# Substitutions in a minibinder against a DUF1844 domain-containing protein

The target was a DUF1844 domain-containing protein from unclassified Acidobacteriota.

Target sequence: MSLLTSAMFQMGLAARPGEPPPPPDLVAAQETIDLLLVLQEKTKGNLTKEEEEILNGGLYELRMAFVELNRRMGRPVR

Starting binder: MSSLREDLEFFKRIAKRNPDPAAQSIAAVLEAIVRDRERGGSGSSRRGRRRFLRIILESARRYWGPDSPFVRALASLIRALS

The predicted pose of the binder on its target:
């Protein structure tokens, strides 16, 4: 299970087999996204093109999703 | 073949009939992705977006079933986004 998938679980966008999508935990999702941002920086230049595209693209979508969900739930974006 | 906006509006109508908070979260995120695409969303790679959307669709299919109206509308919208 990747960190991308973990953040998606925390936002209620993914589910484990046989389980409902969990209630969103945007505090945890923020922490996981922050960790992914650190990982993105520390792995710069050390990923295959495919890995880089998945990480960069996935992180872009996660951050956009986070902003939208946070806005709808009325939580301040930090 | 429908326009992306027509697919989004249909999906939103179907999503309103699904009271599950997870379905509402997915709907909000898909709308944001469509709006980003309409602005020429060049900040995302197609491969990363496809991986993200496939995870959502697979989870929805597992939870609501492939024949759910919500899942069918979601799949159509994701196909249009491809």
């Amino acid at each position: 299970m990747s960190l991308l998938t973990s953040a998606m679980f925390q936002m209620g966008l993914a589910a484990r087999p046989g389980e409902p999508p969990p209630p969103p935990d945007l505090v945890a999702a923020q922490e996981t996204i922050d960790l992914l941002l650190v990982l993105q920086e520390k792995t710069k230049g050390n990923l295959t093109k495919e890995e880089e595209e998945i990480l960069n693209g996935g992180l872009y979508e996660l951050r956009m999703a986070f902003v939208e969900l946070n806005r709808r739930m009325g939580r301040p974006v930090r | 073949m429908s326009s992306l906006r027509e697919d989004l509006e249909f999906f939103k109508r179907i999503a309103k009939r699904n009271p599950d908070p997870a379905a509402q979260s997915i709907a909000a995120v898909l709308e944001a992705i469509v709006r980003d695409r309409e602005r020429g969303g060049s900040g995302s790679s197609r491969r990363g977006r496809r991986r993200f959307l496939r995870i959502i669709l697979e989870s929805a299919r597992r939870y609501w079933g492939p024949d759910s109206p919500f899942v069918r509308a979601l799949a159509s919208l994701i196909r249009a986004l491809s």

All structures and binding effects described here were predicted by computation, and none was measured in a laboratory.

1. S25V was predicted to bind worse than the starting design, which remained the parent (the best design so far). In helix 2 of the binder, S25 had only grazed target M11, L13, P24, L69 and M73. Valine would seem to suit such nonpolar neighbours, but the variant could not be placed reliably on the target, and the contacts did not explain the loss.

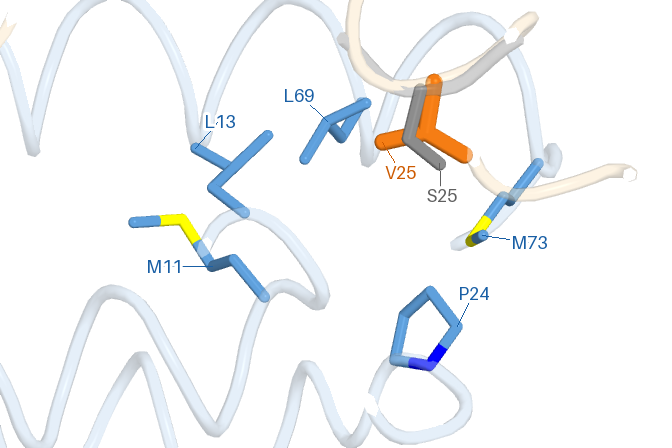
S25V laid onto the parent's pose near target M11, L13, P24, L69 and M73, with the old side chain gray, the new one orange and target residues blue. Only one of the repeated predictions is pictured each time, with dashes for its possible hydrogen bonds; a bond that most other predictions lack is treated as absent in the text.

2. A32I made the design far less likely to bind, by the model, and was dropped. The helix 2 alanine had rested against target E68, whereas the isoleucine variant had no dependable binding position. The helices may approach too closely here to admit a larger, branched side chain.

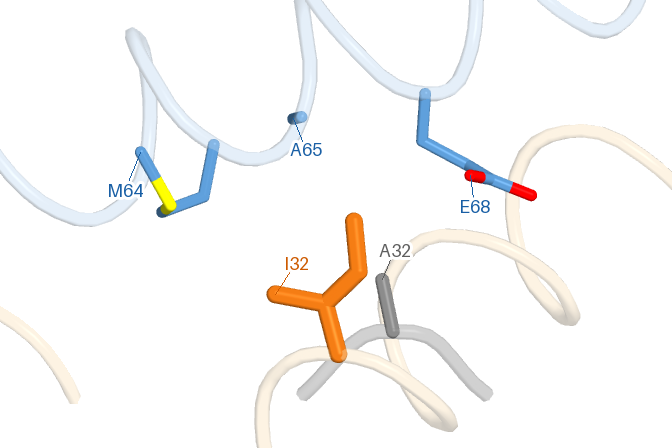
A32I beside target M64, A65 and E68.

3. With F52Y, predicted binding was far worse, so the parent kept its phenylalanine. This helix 3 ring had lain against target M8, E61 and L62, and adding a hydroxyl left the complex uncertain. A plausible cause was the cost of burying a polar group without a good hydrogen-bond partner.

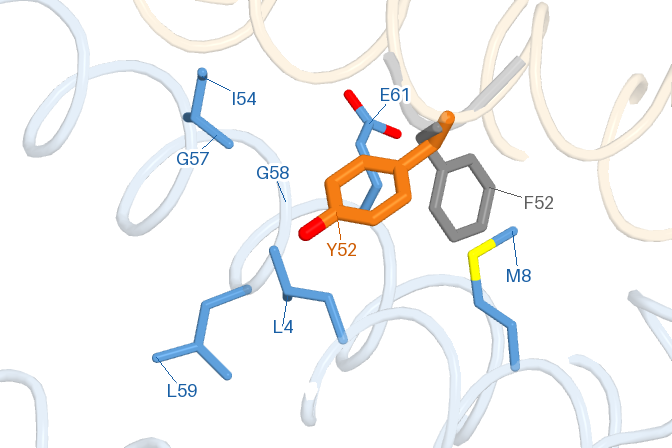
F52Y overlaid on the parent's pose, with target residues including M8, G57, G58 and E61.

4. A28L was predicted to bind about as well as the parent and was not carried forward. Alanine and leucine both leaned on target R72 from helix 2. The larger side chain found no new partner, which suggested that there was room at this position but little to gain by filling it.

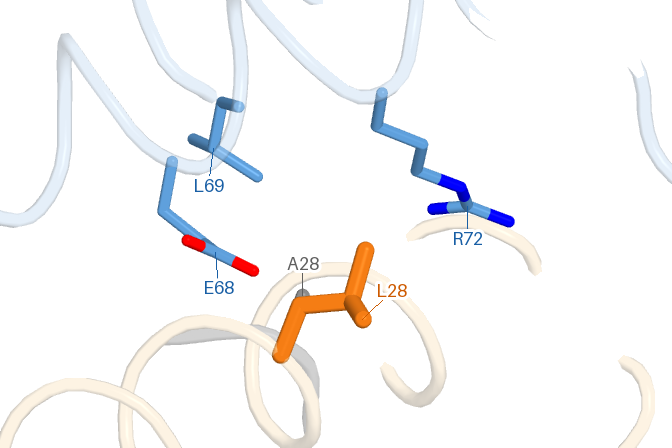
A28L near target E68, L69 and R72.

5. By the model, D36K was less likely to bind, and the parent stood. D36 in helix 2 had made a hydrogen bond to target Y60 and sat against both Y60 and M64. The lysine variant gave no trustworthy complex. A carboxylate can accept a hydrogen bond from a tyrosine hydroxyl while a charged lysine cannot, which may account for the loss.

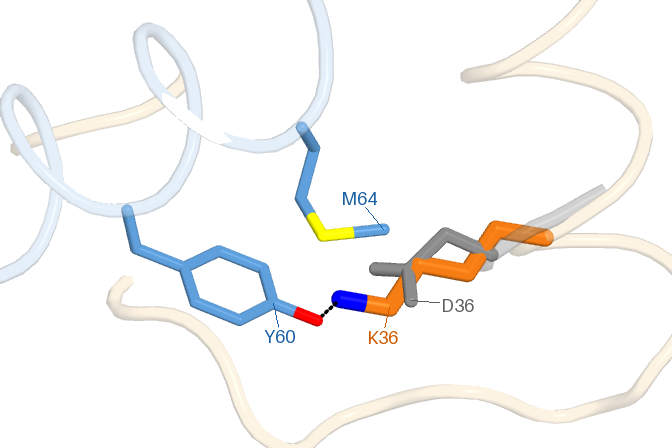
D36K with target Y60 and M64.

6. G48M was predicted to bind far worse and was set aside. The helix 3 glycine had made only faint contact with target E53, I54, G57 and G58, and with methionine the binder's placement became unreliable. The long, flexible side chain may have fitted poorly in this parent, although the contacts did not establish size as the cause.

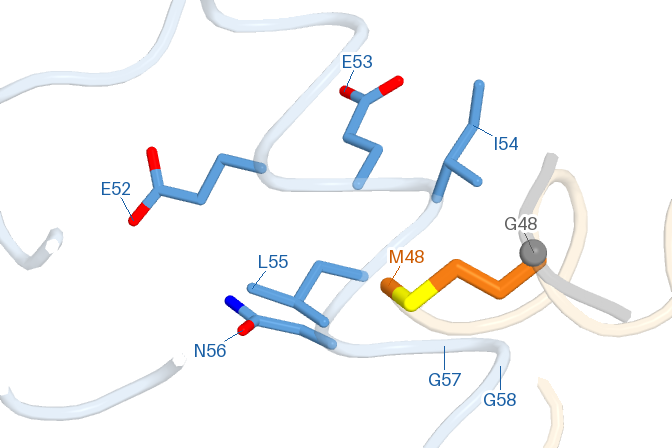
G48M laid onto the parent's pose, with target residues including E53, I54, G57 and G58.

7. R62S made the design far more likely to bind, by the model, and this variant became the parent. The arginine in helix 3 had lain against target P17, whereas serine formed a hydrogen bond to the backbone of G18 in the same target loop. Loops often leave backbone groups free for bonding, and a short polar side chain may have engaged one at less cost in flexibility than it took to hold an arginine in place.

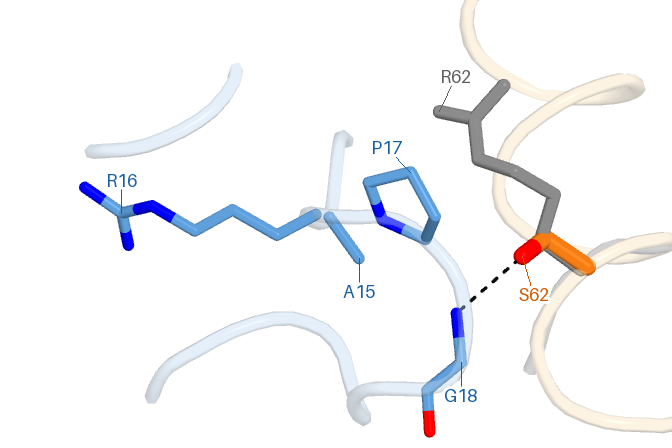
R62S next to target A15, R16, P17 and G18.

8. G48A was predicted to bind better and joined R62S in the parent. Where glycine had only skimmed the target helix, alanine settled against target G57. The gain came even though binder R47 lost its packing against target E50 and I54 and its salt bridge with E53. The methyl group probably suited the shallow surface over a target glycine, and alanine may also have steadied helix 3.

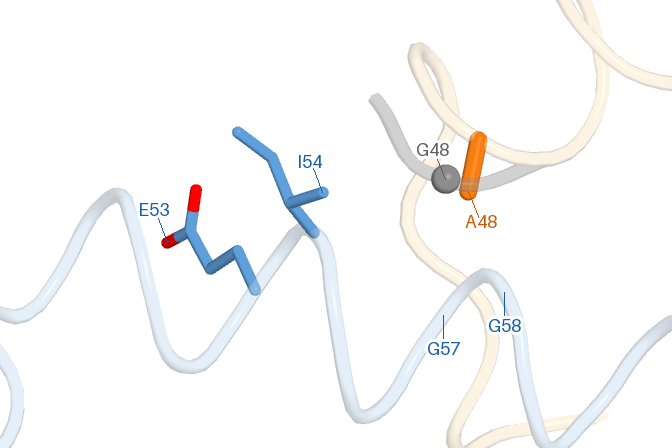
G48A facing target E53, I54, G57 and G58.

9. The Y63F variant was far less likely to bind, by the model, and was discarded. In the parent, this helix 3 tyrosine lay against target P20 and P21, a common pairing of an aromatic ring with prolines. Phenylalanine kept the ring yet yielded no reliable complex. The hydroxyl therefore seemed to matter, though no hydrogen bond to the target was seen that would explain why.

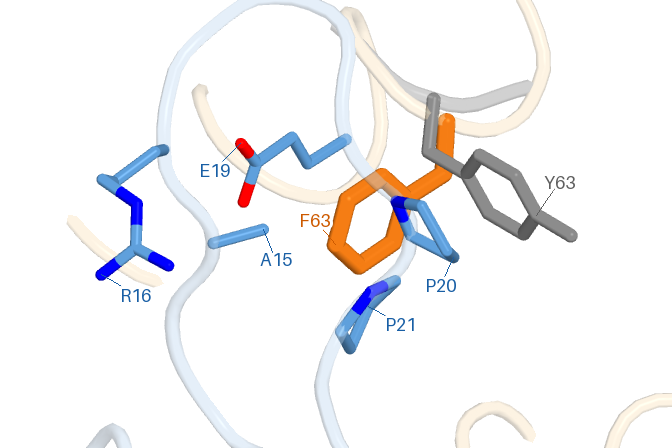
Y63F overlaid on the parent's pose, with target residues including E19, P20 and P21.

10. A48Y left predicted binding about unchanged, and alanine stayed. Tyrosine kept the contact with target G57 and also reached L4, G58 and E61, while binder R47 traded its salt bridge with target E50 for one with E53. A large side chain could evidently fit here, so bulk alone was an unlikely explanation for G48M, although that substitution had been made in an earlier parent.

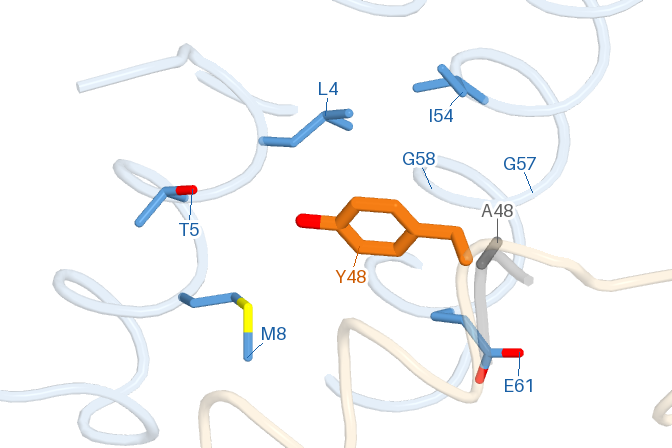
A48Y among target residues including L4, G57, G58 and E61.

11. Predicted binding was far worse with G43W, which was not kept. G43, in the binder loop before helix 3, had just brushed target Y60, and the tryptophan variant found no clear position on the target. The loop may have needed a backbone shape that glycine adopts easily, or it may have lacked space for the large ring.

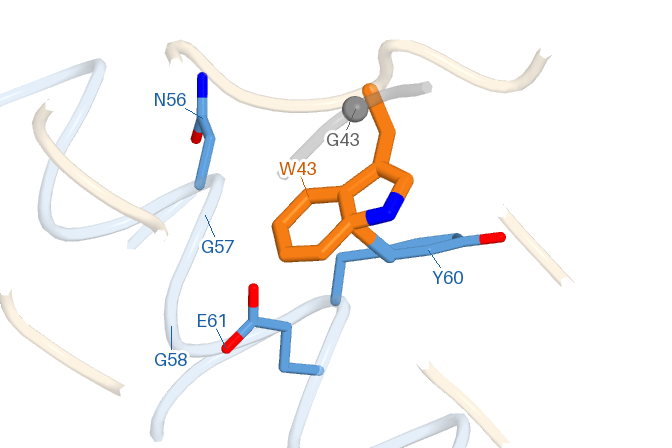
G43W near target N56, G57, G58, Y60 and E61.

12. F52L was predicted to bind far worse, leaving the parent as it was. The phenylalanine had pressed against target M8 and E61, and leucine gave no convincing arrangement of the two chains. Together with F52Y, this suggested that the site favored the shape of a flat, wholly nonpolar ring, and that being hydrophobic was not enough.

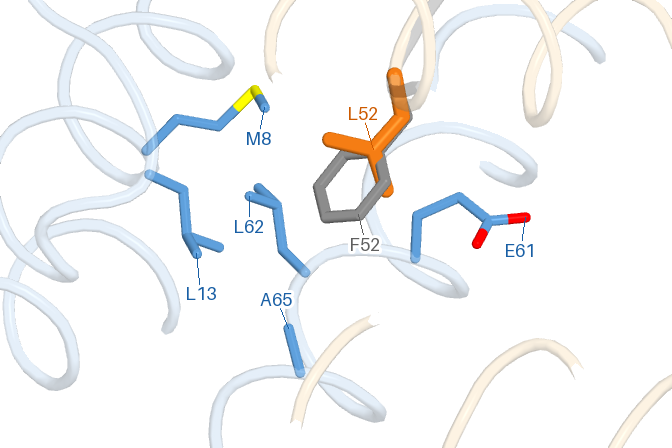
F52L laid onto the parent's pose beside target M8, L13, E61, L62 and A65.

13. By the model, V29E was far less likely to bind, and valine was retained. From helix 2, V29 had nestled against target L13, A65 and L69, an entirely nonpolar patch. The glutamate variant could not be positioned with confidence, probably because its charge would have had to shed water with nothing in that patch to compensate.

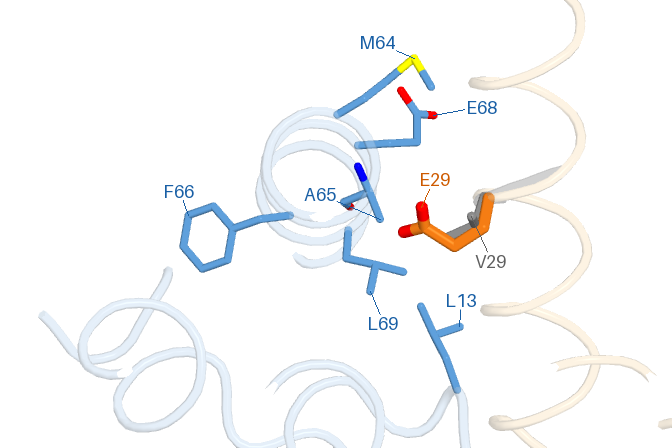
V29E overlaid on the parent's pose, with target residues including L13, A65 and L69.

14. I33T gave far worse predicted binding and was dropped. The helix 2 isoleucine had been in contact with target M64, while the threonine variant's binding mode was uncertain. Threonine is similarly branched but smaller and polar, so it probably covered the methionine less well.

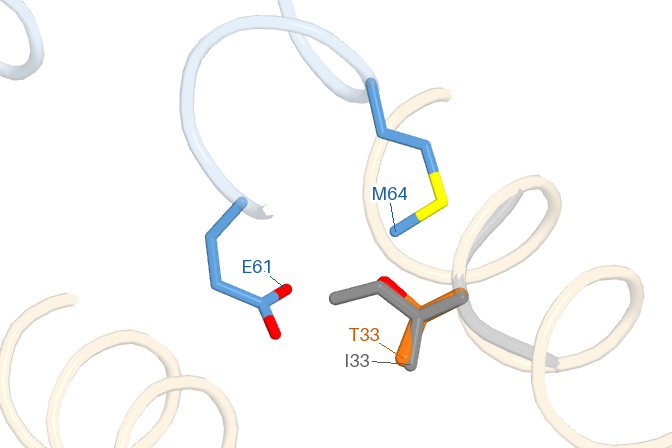
I33T with target E61 and M64.

15. S59G was about as likely to bind as the parent, by the model, and was not adopted. The helix 3 serine had touched target A14 and A15 and made a hydrogen bond to the backbone of A15, whereas glycine scarcely reached A15. These interactions apparently contributed little overall, a reminder that a hydrogen bond seen in a model can be dispensable.

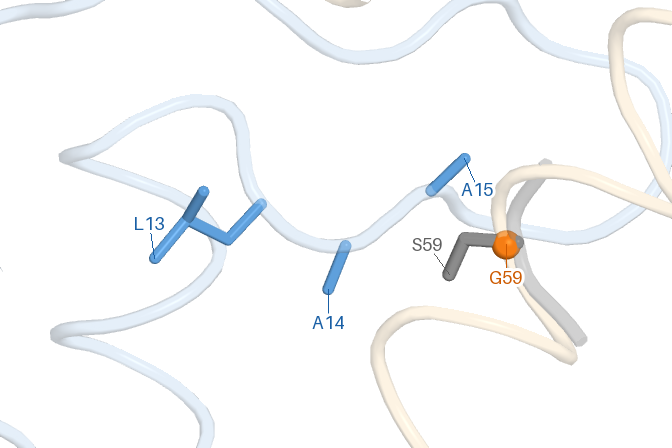
S59G beside target L13, A14 and A15.

16. S25V, now made in the G48A/R62S parent, was predicted to bind better and was kept. Serine had only grazed target M11, L13, P24 and L69, but valine fitted against P24 and L69. Elsewhere, binder I56 gained contact with target L13, and binder Y63 lost contact with target P21. Valine appeared to extend the nonpolar patch around binder V29. Since the same substitution had hurt the starting design, its benefit seemed to depend on G48A, R62S or both, perhaps through a better seated binder.

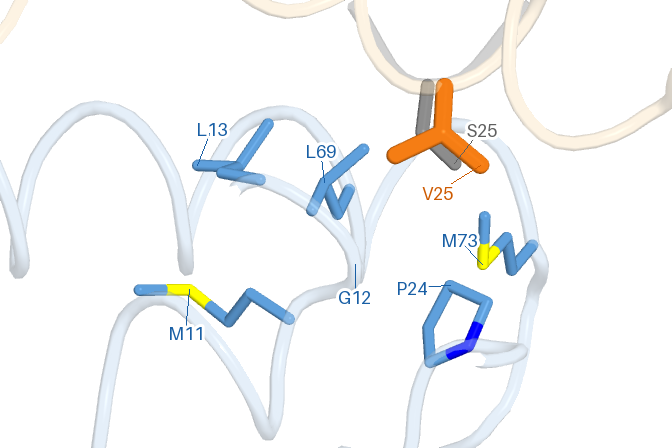
S25V among target residues including M11, L13, P24 and L69.

The best design overall was S25V/G48A/R62S. It was predicted to bind far better than the starting design, and its interface was modelled with confidence.

Final binder: MSSLREDLEFFKRIAKRNPDPAAQVIAAVLEAIVRDRERGGSGSSRRARRRFLRIILESARSYWGPDSPFVRALASLIRALS

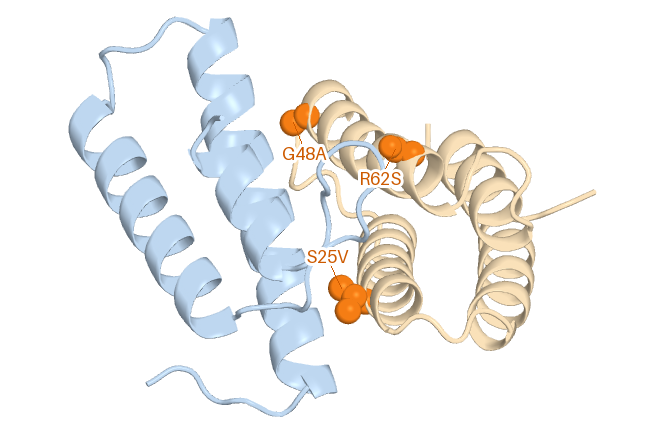
The whole final complex, with the target pale blue, the binder pale orange and the side chains of S25V/G48A/R62S as orange spheres.

Against this target, the predictions favored a closely fitted nonpolar centre supplied by binder helices 2 and 3. It comprised valine at 29 against target L13, A65 and L69, isoleucine at 33 against target M64, and phenylalanine at 52 against target M8 and E61, with a small alanine at 32 facing target E68. Alanine at binder position 48 was enough to cover target G57, and tyrosine did no better. Valine at 25, against target P24 and L69, helped in the design that already carried G48A/R62S.

Around that centre, the predictions favored serine at binder position 62 for the backbone of target G18, tyrosine at 63 against the same proline-rich loop, and aspartate at 36 for target Y60. Binder E31, R35, R47 and R49 formed salt bridges in the final model, but their importance was not tested.

The changes to avoid, by the model, were charge at binder position 29, a smaller polar residue at 33, branched bulk at 32, lysine at 36, tryptophan in place of the loop glycine at 43, and methionine at 48. Even seemingly conservative substitutions of binder F52 and Y63 carried a large predicted cost, whereas leucine at 28 and glycine at 59 made little difference.